Q: The target is Protein C10 from Microgastrinae: MASVTTFNADTAKAALNDVLLALNAPENVQKLSEAKESSGNEMMKMMQFIFPIVTQIQMDVIKKYGFSEGREGTIQFAQFIRTLEREDPEIARLHNQVRSYFLPSVASSPSAEASL

The starting design is a 69-residue minibinder: SREEFKRLVIKLIRLMLDILRMYGVNDGELQRIVRKFRRELREAIRKMDLEALKELFKRVFKTFKREYI

A model of the two together, with the target as the first chain:
Amino acid sequence: MASVTTFNADTAKAALNDVLLALNAPENVQKLSEAKESSGNEMMKMMQFIFPIVTQIQMDVIKKYGFSEGREGTIQFAQFIRTLEREDPEIARLHNQVRSYFLPSVASSPSAEASL
Amino acid sequence: SREEFKRLVIKLIRLMLDILRMYGVNDGELQRIVRKFRRELREAIRKMDLEALKELFKRVFKTFKREYI
């Protein structure tokens, strides 16, 4: 937790941009595309196949910003970002982009639910 | 079987909670969400009603998006 007291709006933006860069790296785009194909438009499958990939990518990135490895650090990261985004619209925009990767069909289309 | 359904439901609930945590839901907010839907969850499990469970999960995520994002 050495950097938690120094985590601020500037480092939050850097961290979120790094997560987005990692999510868009070719090997991760491939992994996410394959998970989406395996899931189809079924929310239960998306929860099982897409969420773990996005979580692992985020975990790997945020370690550079002082968050502990694994689940606890990832949760702390999301909660700190949520606090900061209330006061900074750019952080909110970036965080919403990251969140859209965790469960895309919940965020985007009611008609996709009809095929479940 | 009822035991297999219960195991599946437990796994899905844990996954749903993890997803909410990754959206930034703190423990107090999470407890409020769980309490809000607890009765409906118990009924879906009791009836072994997978479609009701799917509908419940969709509403949980829509409620979270509306109230916490």

Where do they meet?

A: The binder's first and third helices cover a mostly helical site. The target's M43, M44, M47, F51, I75, F102 and L103 offer hydrophobic surface, and its R71, R82 and R99 add positive charge. All structures and binding effects here are computed estimates, untested by experiment.

Q: If the binder adopted N26->Y + K58->I + I69->E, would they be worth keeping?

A: Not especially; predicted binding barely changes. Y26 settles against the target's Q79 and R82 and hydrogen-bonds to T83, and I58 reaches its V106, but E69 gives up its R99. Gains and losses may cancel. The starting design remains the parent sequence.

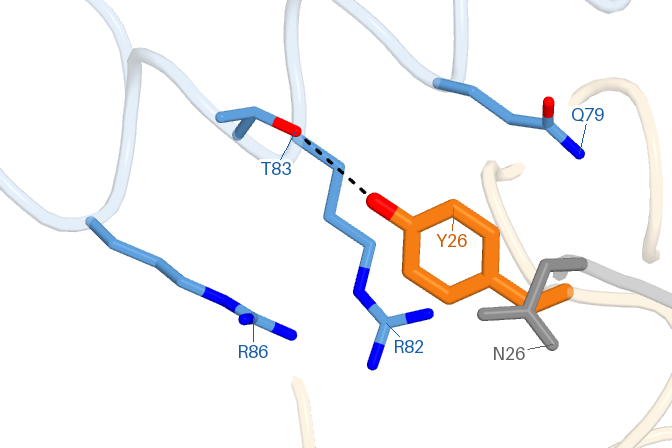
N26->Y near the target's Q79, R82 and T83, with the old side chain gray, the new one orange and target residues blue. Here and below, any dashes link polar atoms that lie close in one sampled model; the description keeps to bonds found in a majority of the models.

Q: Does binding survive Y23->F + E29->D + K54->Q intact?

A: Yes, in the model, but without gain, so the parent sequence stays. F23 keeps the target's R99 and adds F102, and Q54 hydrogen-bonds to the backbone of its M43 and M44. The shorter D29 loses a salt bridge to the target's R82, perhaps offsetting these additions.

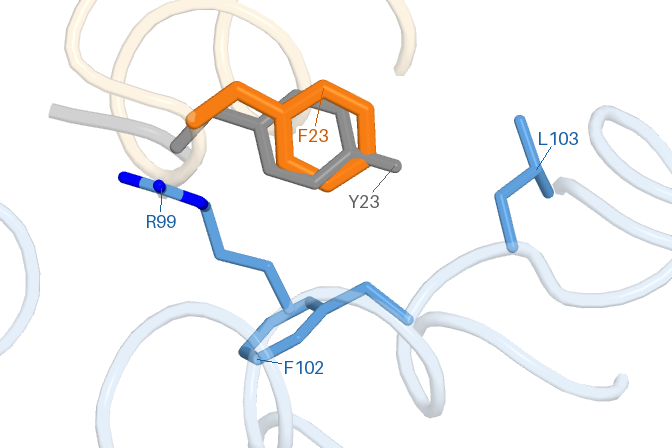
Y23->F beside the target's R99, F102 and L103.

Q: How does M16->V + F61->D + K65->S alter recognition of the target?

A: Predicted recognition worsens, and no reliable complex emerges. The binder's M16 and K65 only graze the target, whereas F61 lies against its M43, M47, L103 and V106. A carboxylate in that oily setting is the likeliest problem.

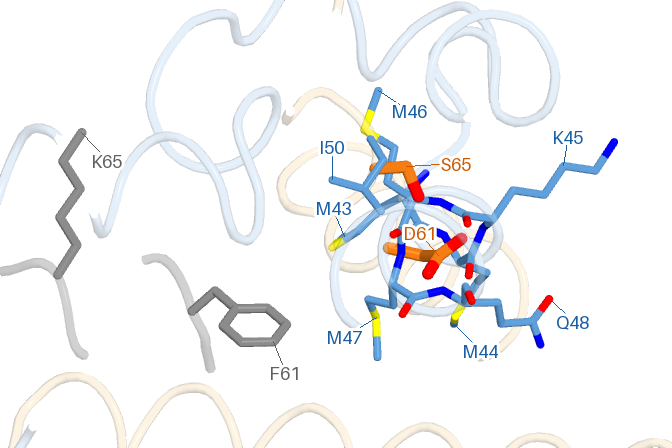
F61->D + K65->S overlaid on the parent pose, near the target's M43, M44 and M47.

Q: Were the binder to carry I19->M + M22->F + F61->Y, how would it fare?

A: Likely on par with the parent sequence, which stays. M19 and F22 both retain the target's F51. Y61 leaves its M47 but keeps M43, L103 and V106 and hydrogen-bonds to the A107 backbone. Similar bulk and hydrophobic character probably preserve the fit.

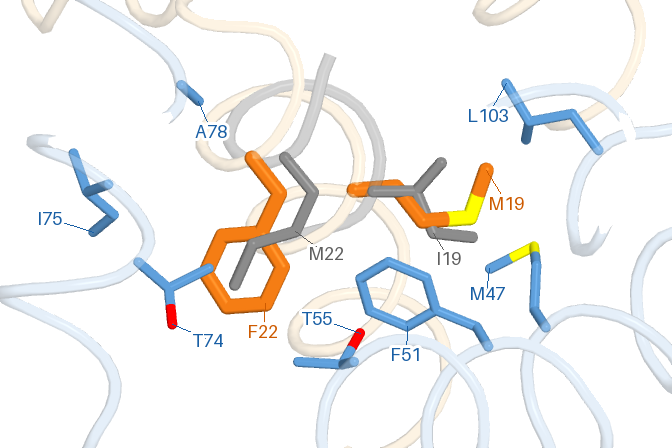
M22->F + I19->M among the target's M47, F51, I75 and L103.

Q: Does V9->A + M48->N + K65->Y tighten or loosen the modelled complex?

A: It tightens the predicted complex and becomes the parent sequence. Binder positions 9 and 48 make no lasting target contact before or after. K65 only brushes the target's A107, while Y65 rests on its L103. A ring against leucine is a plausible benefit, though the other changes could help indirectly.

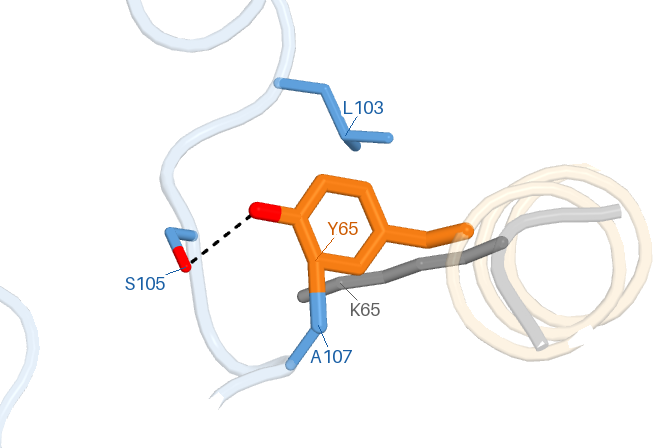
K65->Y near the target's L103, S105 and A107.

Q: Would F57->W + F61->E be worth keeping?

A: No, predicted binding declines sharply, and the model cannot place the binder reliably. Both phenylalanines sit on the target's M43 and M47 in the parent sequence. Tryptophan may crowd that surface, and glutamate brings a charge to it, as aspartate did.

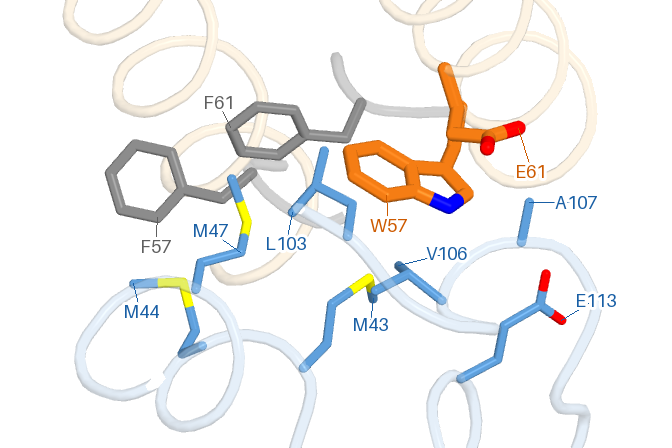
F61->E + F57->W by the target's M43, M44, M47 and L103.

Q: Does binding survive L15->R + G24->A + K58->E intact?

A: No, it is predicted to weaken greatly, with no dependable pose. In the parent sequence, L15 meets the target's M47 and Q48, K58 meets its M43, and the G24 backbone hydrogen-bonds to its R82. Arginine may suit the hydrophobic contact poorly, and alanine restricts backbone shapes that glycine allows. Any of the three changes could contribute.

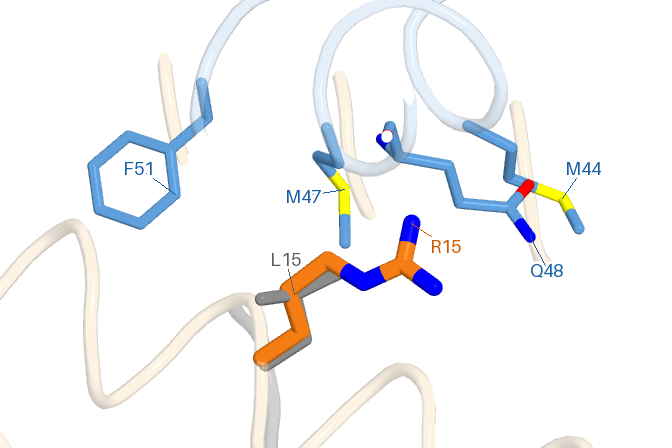
L15->R overlaid on the parent pose, near the target's M47, Q48 and F51.

Q: How does L15->V + Y23->D + K58->I affect recognition?

A: Predicted recognition is about the same, so none is kept. The binder shifts, with V15 against the target's M47 and F51 and I58 still on its M43. D23 trades ring packing for a salt bridge to the target's R99, while the binder's E29 loses its bridge to R82. An acid seems tolerable where an arginine can pair with it.

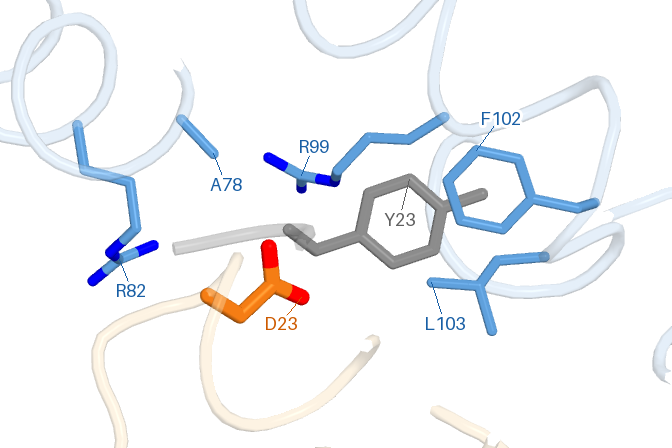
Y23->D among the target's R82, R99 and F102.

Q: How would a binder with L50->M + Y65->M fare?

A: Likely worse than the parent sequence. L50 touches the target's M44 and Y65 its L103, and neither methionine holds those contacts. Shape may matter here as well as hydrophobicity.

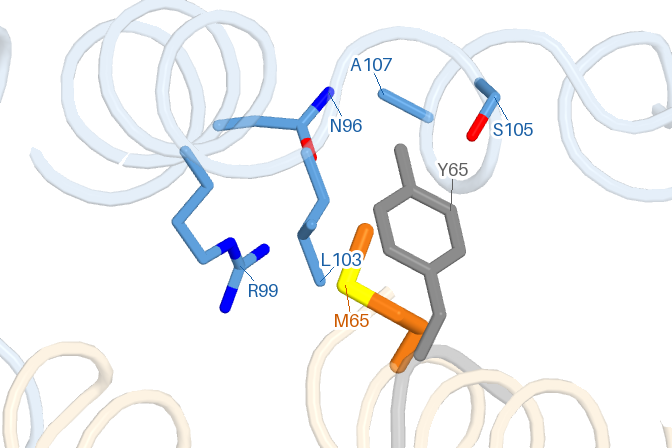
Y65->M near the target's R99, L103 and A107.

Q: Does R7->E + R21->S tighten or loosen the complex?

A: It loosens the modelled complex. Binder position 7 stays off the interface. S21 touches the target's I75 and removes a positive charge near its R71, which would seem helpful. Packing elsewhere rearranges, but the contacts do not clearly explain the decline.

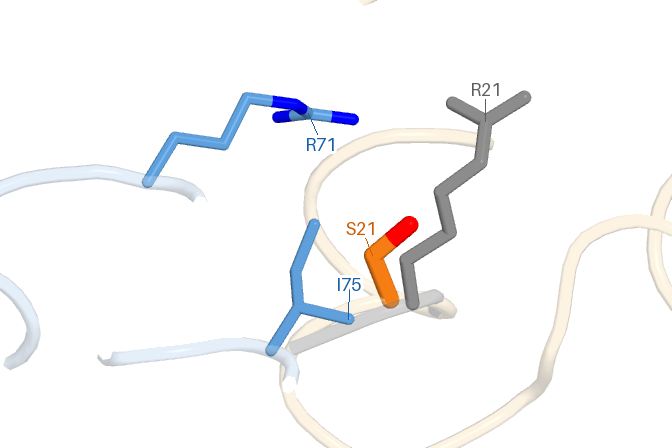
R21->S beside the target's R71 and I75.

Q: Would L12->E + I19->V be worth adopting?

A: No, predicted binding falls steeply, and the binder's placement becomes uncertain. L12 lies against the target's M44 and Q48, and I19 against its M47, F51 and F102. A short acidic side chain at one spot and less bulk at the other could both undermine this packing.

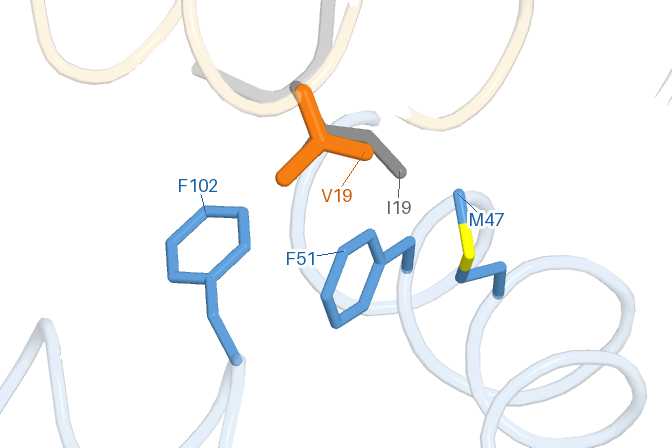
I19->V by the target's M47, F51 and F102.

Q: Does binding survive G24->T + I69->E intact?

A: No, it weakens severely in the prediction, with no trustworthy pose. The parent's G24 bonds through its backbone to the target's R82, and I69 leans on its R99. Since E69 is tolerated in an earlier design, suspicion falls on threonine, which may distort the end of the first helix.

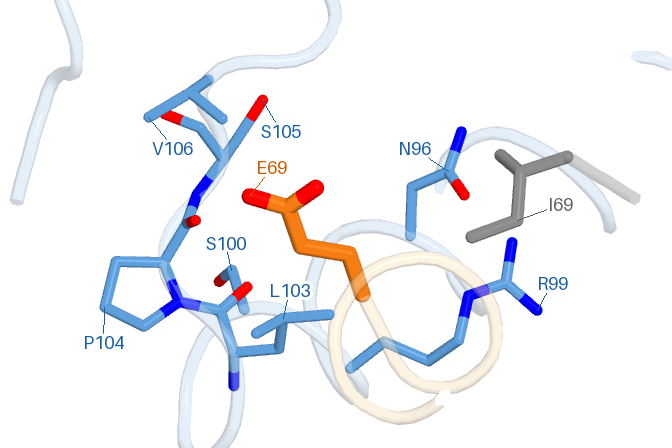
I69->E overlaid on the parent pose, near the target's N96, R99 and L103.

Q: How does L12->K + I69->V alter recognition?

A: Predicted recognition improves, making this the parent sequence. K12 keeps the target's M44, adds M47 and hydrogen-bonds to Q48, while V69 stays on its R99. Lysine's long hydrocarbon stem can pack while its tip finds a polar partner, which may distinguish it from glutamate. Neither change is tested alone.

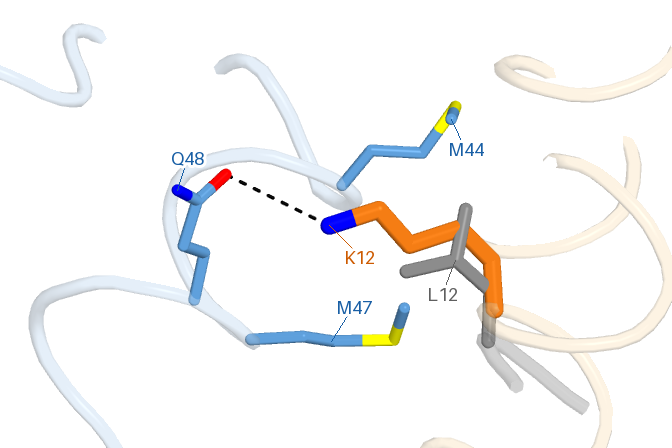
L12->K with the target's M44, M47 and Q48.

Q: Were the binder to carry L50->I + F57->M, how would it compare?

A: Likely far worse than the parent sequence. I50 loses the target's M44. F57 spans its M43, M44 and M47, but M57 reaches only M44. A flexible chain seems a poor substitute for the broad phenyl ring.

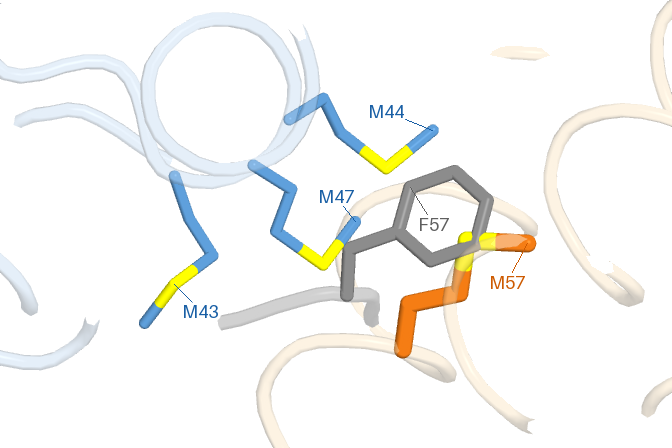
F57->M against the target's M43, M44 and M47.

Q: Does F5->Y + K12->L + V69->I tighten or loosen the complex?

A: It tightens the computed complex, and all three carry forward. The binder repositions, and Y5 meets the target's M44, which F5 does not steadily touch. L12 keeps the target's M44 and M47 without the Q48 hydrogen bond. I69 extends from its R99 to F51 and F102 and forms backbone hydrogen bonds with H95 and R99. Two changes are reversions, so only Y5 separates this design from the previous parent's own parent, suggesting that tyrosine favors the new arrangement.

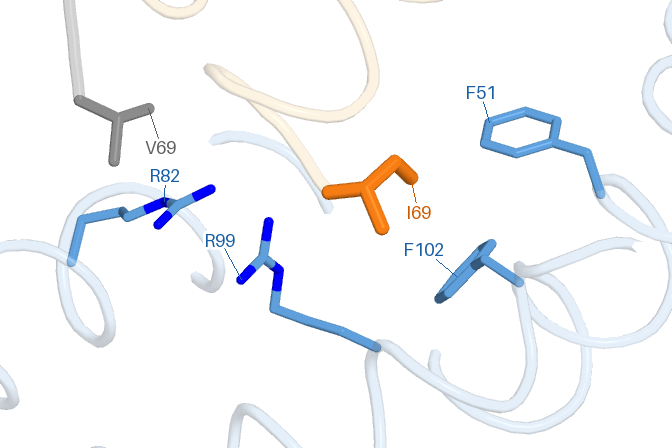
V69->I by the target's F51, R99 and F102, with the old binder overlaid on the new pose.

Q: Would F57->Q + F61->V + I69->F be worth keeping?

A: No, predicted binding declines greatly. Q57 gains hydrogen bonds to the target's Q48 and M44 backbone, but both it and V61 abandon its M43 and M47. F69 retains only the target's R99. The new polar contacts apparently cannot repay the lost packing.

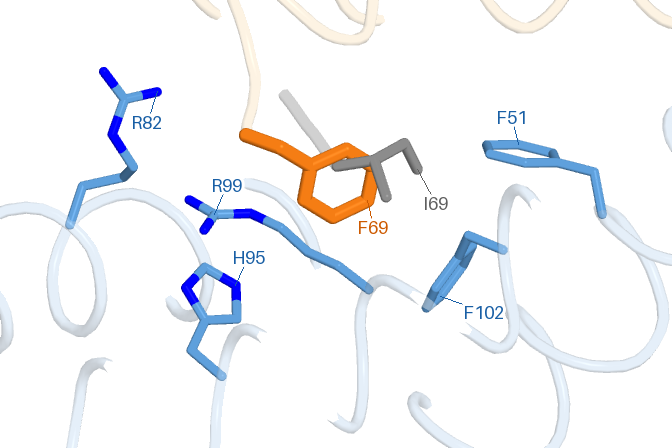
I69->F near the target's F51, H95, R99 and F102.

Q: Does binding survive L8->K + K58->V + R66->K intact?

A: No, predicted binding is much weaker. K8 loses leucine's contacts with the target's M44 and Q48, and K66 loses a backbone hydrogen bond to its R82. V58 gains a firmer contact with its M43, but the binder shifts, and Y5 and A9 leave the target's M44. Disrupted packing along the first helix may be the main cost.

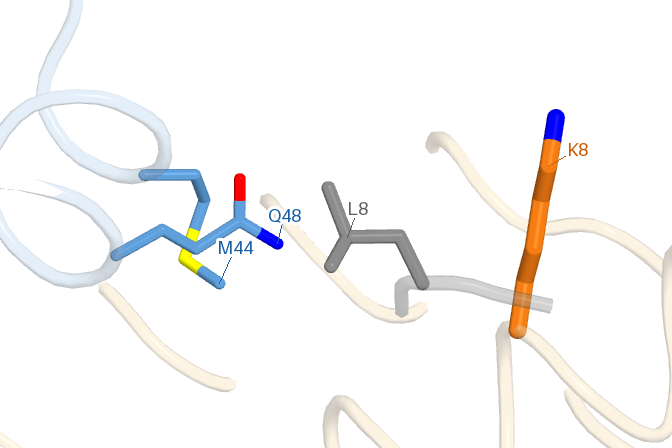
L8->K beside the target's M44 and Q48.

Q: Which design is best overall?

A: The one carrying F5->Y + V9->A + M48->N + K65->Y relative to the start. It is predicted to bind far better, with a confidently modelled interface.

Its sequence is: SREEYKRLAIKLIRLMLDILRMYGVNDGELQRIVRKFRRELREAIRKNDLEALKELFKRVFKTFYREYI

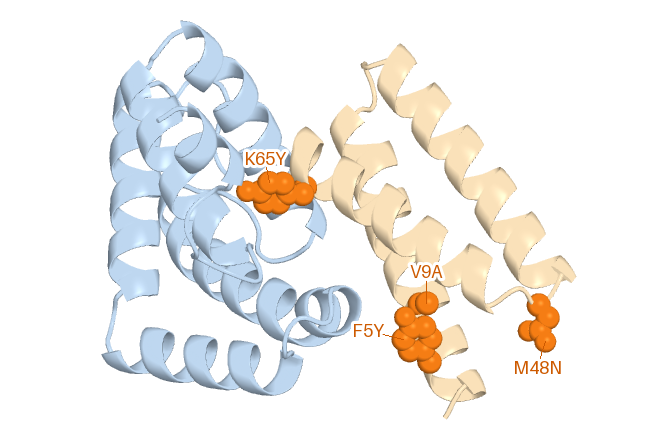
The whole final complex, target pale blue and binder pale orange, with side chains that differ from the start as orange spheres.

Q: What does this target want from a binder?

A: The predictions favor hydrophobic cover for the target's M43, M44 and M47, supplied by the binder's Y5, L8, A9, L12, M16, F57 and F61. Phenylalanine is preferred at 57, while 61 also accepts tyrosine and 12 accepts lysine. The binder's I19, M22, Y23 and Y68 surround the target's I75, and F64 meets its M47 and F51. Near the binder's end, the predictions favor Y65 against the target's L103 and I69 against its F51, R99 and F102, with backbone hydrogen bonds from binder residues 66 and 67 to the target's R82.

They disfavor designs with acids at binder positions 12 or 61, arginine at 15, lysine at 8, or replacements for G24, L50 or F57. These changes all come in combinations, so their individual costs remain uncertain.